Target, a putative Fe-Mo cluster-binding NifX family protein from Dielma fastidiosa: MKAAVTTENQEVFQHFGKCQTFTLAVIENNQILSKSMLDAQGNGHSALVGLLQAQGVDTLVCGGIGQGAVDALSAAGIQVIRGCQGRVSMILELLAQGLLKDNPSQVCDHHDHDCKEHTC

Starting minibinder: MSIEEEFEELLRNASQYSKKEFALRFAILVNKAIEQGAMTPRIKELIPELQRKFEEIYERKNQ

A model of the two together, with the target as the first chain:
């Protein structure tokens, strides 16, 4: 598995289309084999999907994400895990152990706290 | 013991667990708190503390 996590200040960034940085991780046999950083350079979601595809990413981990971006990622063969928040290091370990759950309620904002408890 | 006490025990005893065991116990407790509607203000404080403890113990080897 090659995963990308939307990242700001070592935490999951909440707006996919505005993401400036991804943490890339290679995960095999429930182990994180490598981690690196990828600069997104302020691209919109179409260019970000192309960038992730060029990196061989098969799984995106993010907080909030628009349906257009989800559709584009799915068309590119990239699985989406949404509704994540907190420290990227902990999120990646949960992903590696198969403990990270997708939350289809990507519209979770300040008043919907239940969506945020799946990952932190 | 209460869910709050289980979170506090996990934080207190973090160094006794492997990285995988800590992550599993954390995930179980978060799911338990959600399922029982027991996401108290104290648990909300403990969650980021546990995430930082995870980094402190298991992830600060990149330097």

All structures and outcomes here were computed from predicted models of the binding interface, not measured.

## Trial 1

Logged K19H+V30L+Q51E+N62D. Predicted affinity worsened. Binder K19 had rested against target E93, and binder Q51 had hydrogen-bonded to the backbone of target R87. V30 had only grazed the target, and N62 had no stable contact. The variant could not be placed reliably, and no single edit could be blamed.

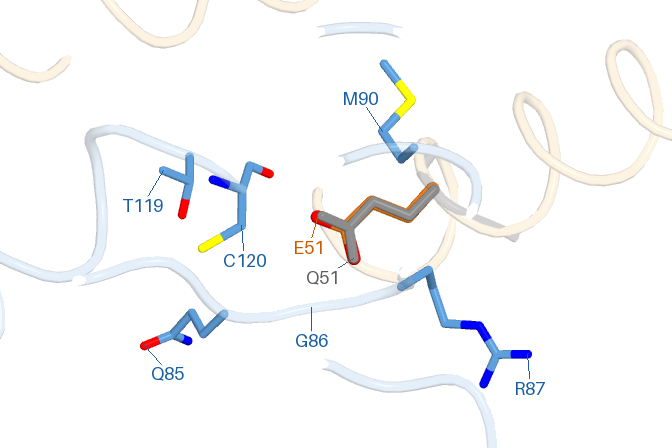
Q51E near target R87 and M90, overlaid on the earlier pose, with the old side chain gray, the new one orange and target residues blue. These views use one predicted model apiece and draw its polar contacts as dashes; some don't hold up in repeat predictions, and the text doesn't count them.

## Trial 2

The I34Y+F54K variant was predicted to engage the target less strongly than the current lead, the starting design. Binder I34 had touched target E117, while F54 had covered target S89, M90 and E93. No dependable pose emerged; lysine may have been a poor substitute for that broad ring.

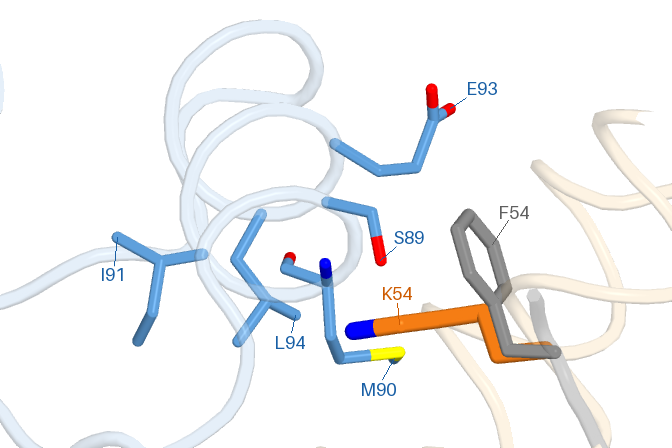
F54K near target S89, M90 and E93, overlaid on the earlier pose.

## Trial 3

So, K20Y+A23S+F26M+E59A versus the current lead: the variant was modelled as weaker. The edits altered binder contacts with target Q97 (from K20), M90 and L94 (from F26) and K35 (a salt bridge from E59), and put a hydroxyl near nonpolar target side chains at position 23. Their effects could not be separated, and the binding geometry was uncertain.

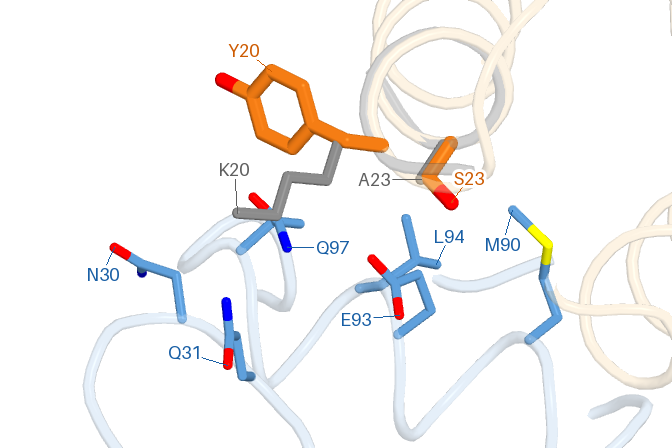
K20Y+A23S near target M90, E93, L94 and Q97, overlaid on the earlier pose.

## Trial 4

Q51E likely made the binder looser than the current lead. Binder Q51 had lain against target R87 and M90. Glutamate near arginine might seem attractive, but it lacks glutamine's hydrogen-bond donor, and in this background it gave no trustworthy pose.

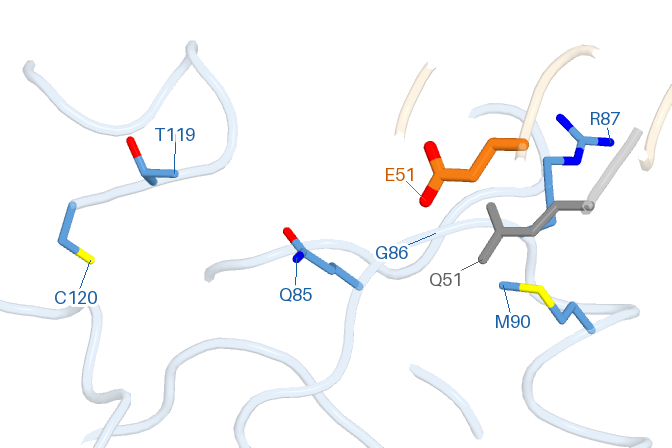
Q51E near target G86, R87 and M90.

## Trial 5

Edited by F22I+F26H+Q51E+E55V, the binder was expected to bind less strongly. Both binder phenylalanines had contacted target M90, and E55 had formed a salt bridge with target R87 and a hydrogen bond to S89. Valine could supply neither bond, one possible reason the complex was unresolved.

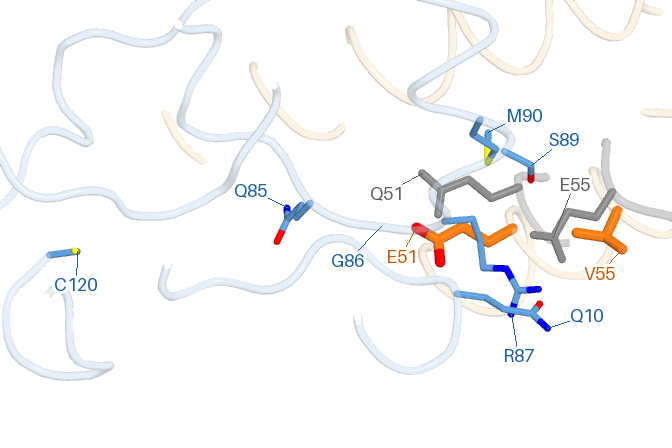
Q51E+E55V near target R87, S89 and M90.

## Trial 6

Logged F54L. Computed affinity worsened, and the binder's placement became unclear. Leucine kept the position hydrophobic, so the result suggested that the size or flat shape of binder F54 mattered against target S89, M90 and E93.

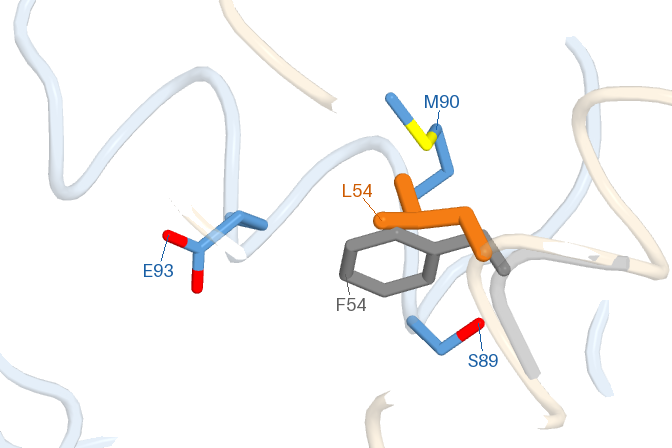
F54L near target S89, M90 and E93, overlaid on the earlier pose.

## Trial 7

The F26M variant engaged the target less strongly than the current lead in the prediction, with no settled pose. Binder F26 had leaned on target M90 and L94. A flexible methionine probably fitted this nonpolar patch less well than a rigid ring.

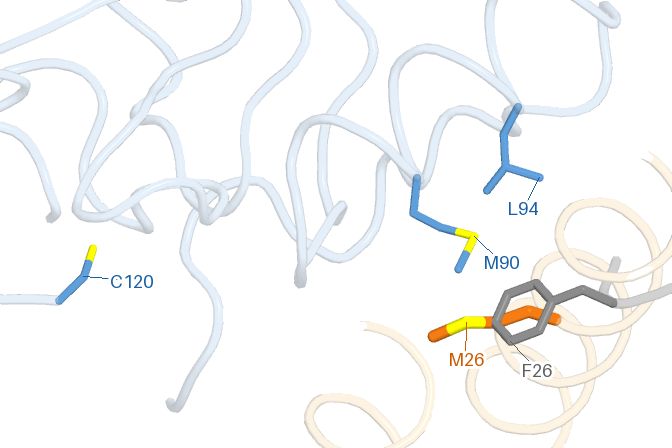
F26M near target M90 and L94.

## Trial 8

So, K19A+I34V+E55D+E59R versus the current lead: predicted binding was weaker, and the pose unreliable. The edits shortened binder side chains that had reached target E93, E117 and R87. E59R also put a positive charge where glutamate had paired with target K35. Any of these could have contributed.

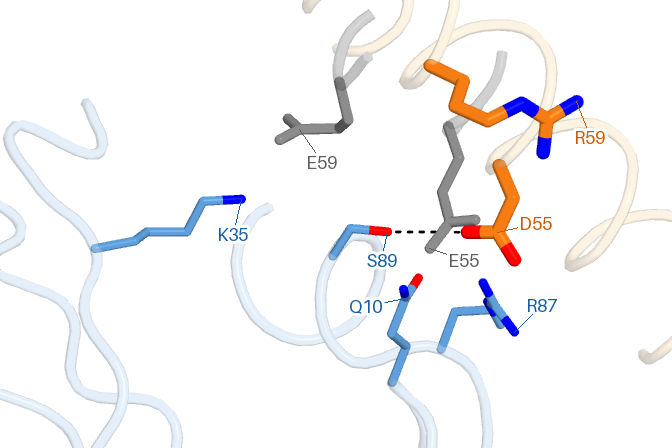
E55D+E59R near target K35, R87 and S89.

## Trial 9

I47M likely loosened binding relative to the current lead. Binder I47, in the third helix, had made no lasting contact with the target, and the variant could not be positioned with confidence. The contacts did not explain the loss.

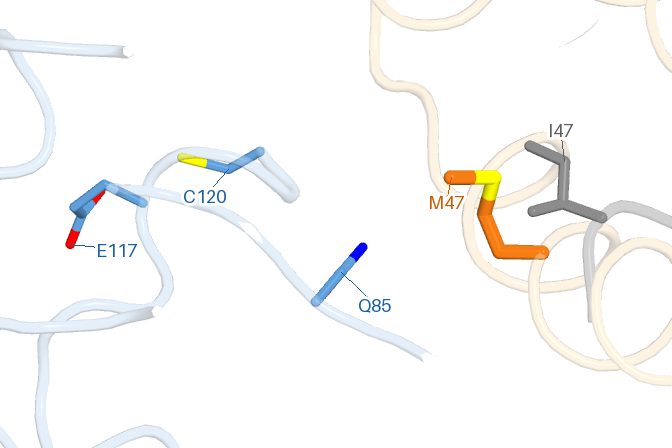
I47M near target Q85, E117 and C120.

## Trial 10

With L50S, the binder was predicted to bind more strongly, and this variant became the current lead. Neither leucine nor serine held a contact with the target, but neighbouring binder Q51 gained a hydrogen bond to the backbone of target Q85. The benefit was probably indirect, perhaps a small shift in the third helix.

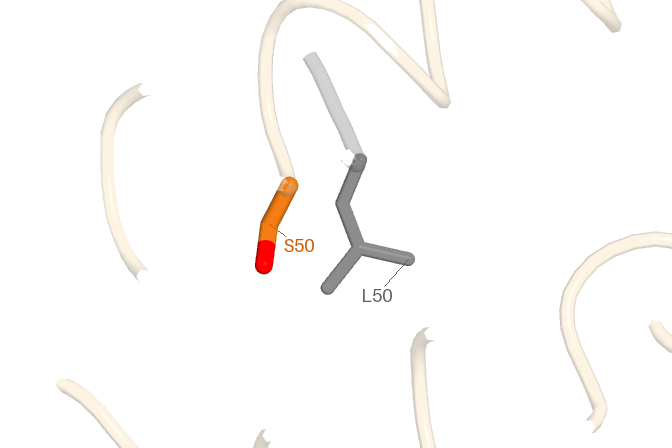
L50S, with no target residue close enough to be drawn.

## Trial 11

Logged A27L+E55M. Predicted affinity worsened sharply, leaving no credible pose. Binder A27 had sat against target L99, where leucine may have been too bulky. Methionine also could not replace the salt bridge to target R87 or the hydrogen bond to S89 that binder E55 had made.

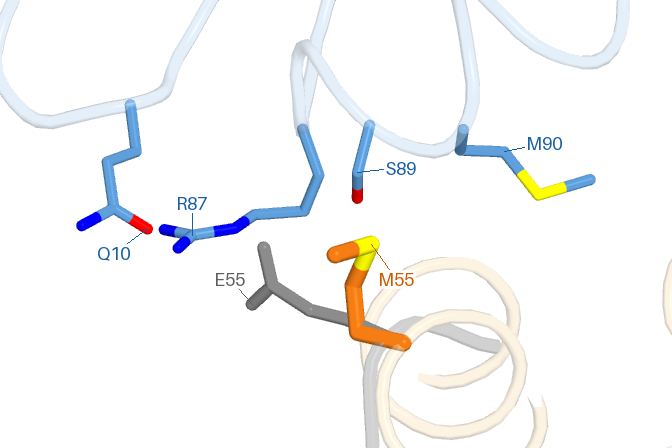
E55M near target R87 and S89, overlaid on the earlier pose.

## Trial 12

The A23R+N31D variant was modelled as engaging the target far less strongly than the current lead. Binder A23 had skimmed target M90, E93, L94 and L99, and N31 had brushed target K101. Both edits offered complementary charges, yet no firm pose resulted. Arginine may have crowded the largely nonpolar space at position 23.

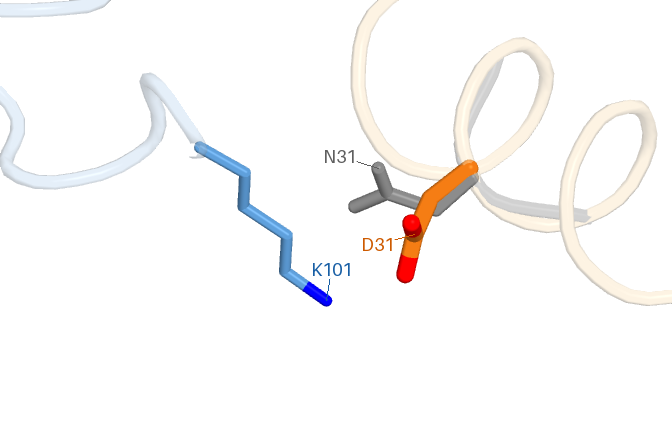
N31D near target K101, overlaid on the earlier pose.

## Trial 13

So, K19R+L24M versus the current lead: the variant was computed to bind more weakly. In the lead, binder K19 formed a salt bridge with target E93, and L24 touched target L99. The edits preserved charge and hydrophobicity, so those contacts offered little explanation for the loss or the ill-defined pose.

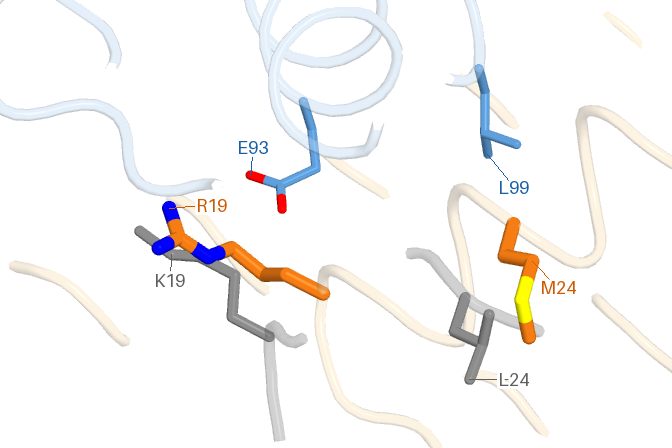
K19R+L24M near target E93 and L99.

## Trial 14

A23V+Q51E likely made the binder much tighter, and both edits entered the current lead. Binder V23 pressed against target M90, E93 and L94, which alanine had scarcely reached, although F26 lost its contact with L94. Binder E51 stayed against target R87 and M90 without glutamine's backbone hydrogen bonds.

Since Q51E alone had fared worse, valine filling a gap was the more plausible cause. However, that earlier trial lacked L50S, and A23V was never tested alone.

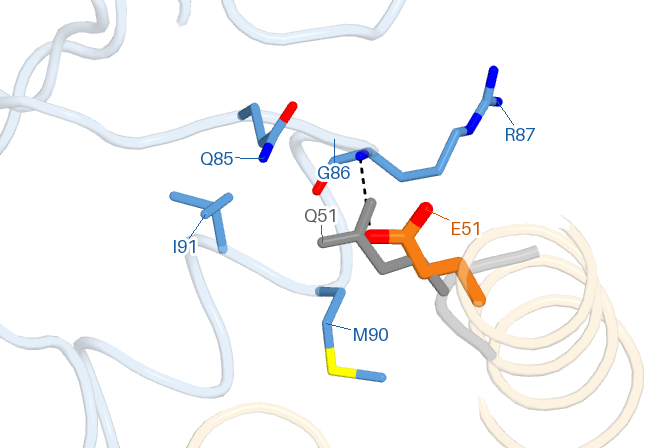
Q51E near target Q85, G86, R87 and M90.

## Trial 15

Edited by E51N+F54S, the binder was expected to bind far less strongly, and its position was indeterminate. Binder E51 and F54 had together spanned target R87, S89, M90 and E93. The smaller polar replacements probably left much of that stretch uncovered.

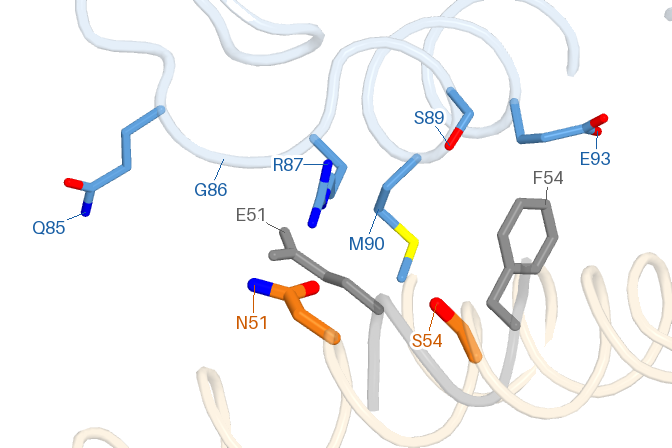
E51N+F54S near target R87, S89, M90 and E93.

## Trial 16

Logged K20S+A27L+N31A+E55L. Computed affinity fell steeply, with no convincing pose. Binder K20 and N31 had only glanced off target Q97 and K101. As in trial 11, added bulk beside target L99 coincided with removal of the glutamate bonded to target R87 and S89, so either could have been responsible.

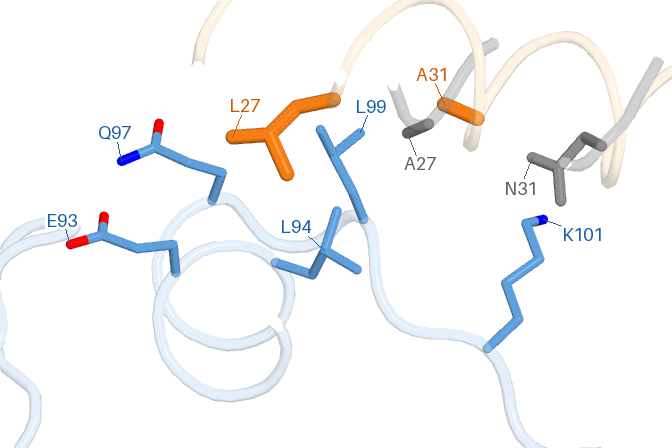
A27L+N31A near target L99 and K101.

## Trial 17

The K20Q+F26I+E51L+F54H variant was predicted to engage the target much less strongly than the current lead. Binder F26, E51 and F54 had all contacted target M90, whereas K20 had been marginal. Reshaping so much of the surface around that methionine may explain why no reliable complex emerged.

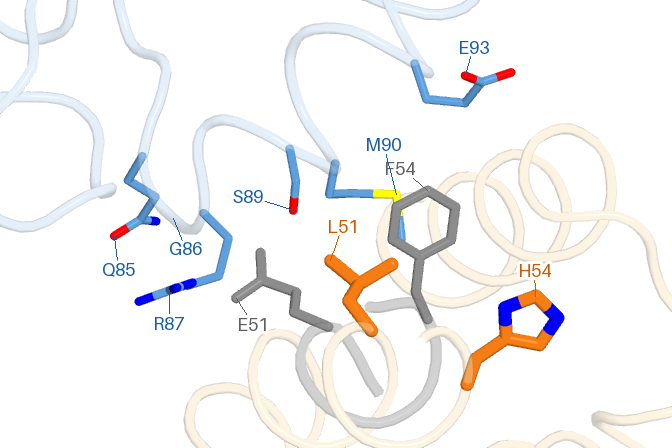
E51L+F54H near target R87, M90 and E93, overlaid on the earlier pose.

## Trial 18

So, F54L versus the current lead: modelled binding was far weaker, and the pose again uncertain. Binder F54 had still covered target S89, M90 and E93. Leucine had now fallen short in two backgrounds, strengthening the case for phenylalanine.

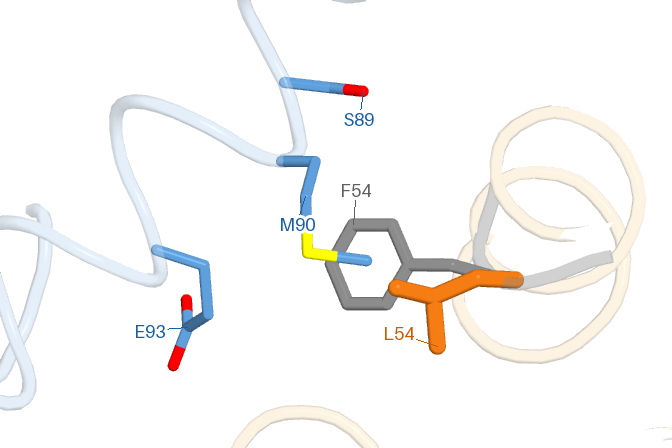
F54L near target S89, M90 and E93, overlaid on the earlier pose.

## Trial 19

K20R+L24R+E59I+R60Y likely made the binder tighter, and all four edits were kept. Binder R20 made fuller contact with target Q97, while R24 only brushed Q97 and L99. E59I gave up the salt bridge to target K35 but removed a negative charge near target E93. Binder Y60 hydrogen-bonded to target Q10, where arginine had held no contact. The added contacts and relief of repulsion may have outweighed the losses, though no edit was isolated.

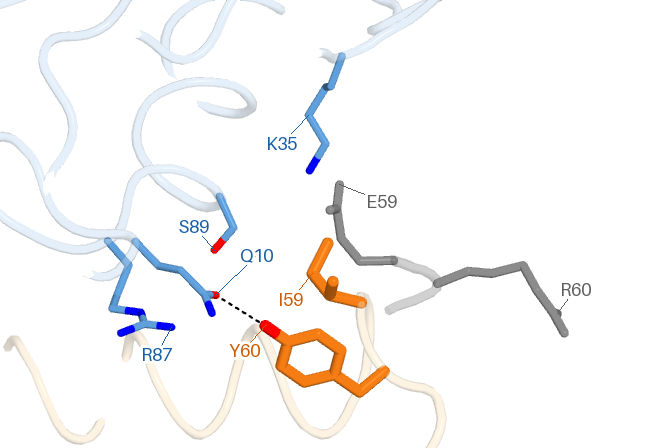
E59I+R60Y near target Q10, K35 and S89.

## Final design

The best design carried K20R+A23V+L24R+L50S+Q51E+E59I+R60Y. It had a confidently modelled interface and was predicted to bind far better than the start.

Final sequence: MSIEEEFEELLRNASQYSKREFVRRFAILVNKAIEQGAMTPRIKELIPESERKFEEIYIYKNQ

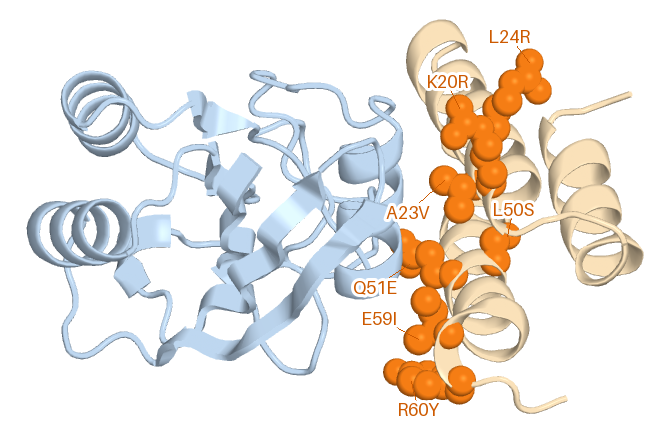
The whole final complex, with the target pale blue, the binder pale orange and side chains that differ from the start as orange spheres.

## What the predictions favored

The predictions favored nonpolar cover for the target helix bearing M90, E93 and L94. Binder F22, V23, F26 and F54 surrounded target M90, with single edits supporting phenylalanine at 26 and 54. Position 23 appeared to suit a compact hydrophobic side chain, and alanine remained at 27 against target L99.

Polar binder residues lined the edges: K19 paired with target E93, E55 bonded to R87 and S89, R20 lay against Q97, and Y60 reached Q10. Binder E51 contacted target R87, but glutamate there was favored only alongside V23 and S50. Serine at 50 helped without a direct contact, and the salt bridge from position 59 was dispensable in the final combination.

The predictions argued against replacing binder F26 or F54, and against methionine at 47. On weaker evidence from combined edits, they also disfavored serine or arginine at 23, leucine at 27 and giving up glutamate at 55.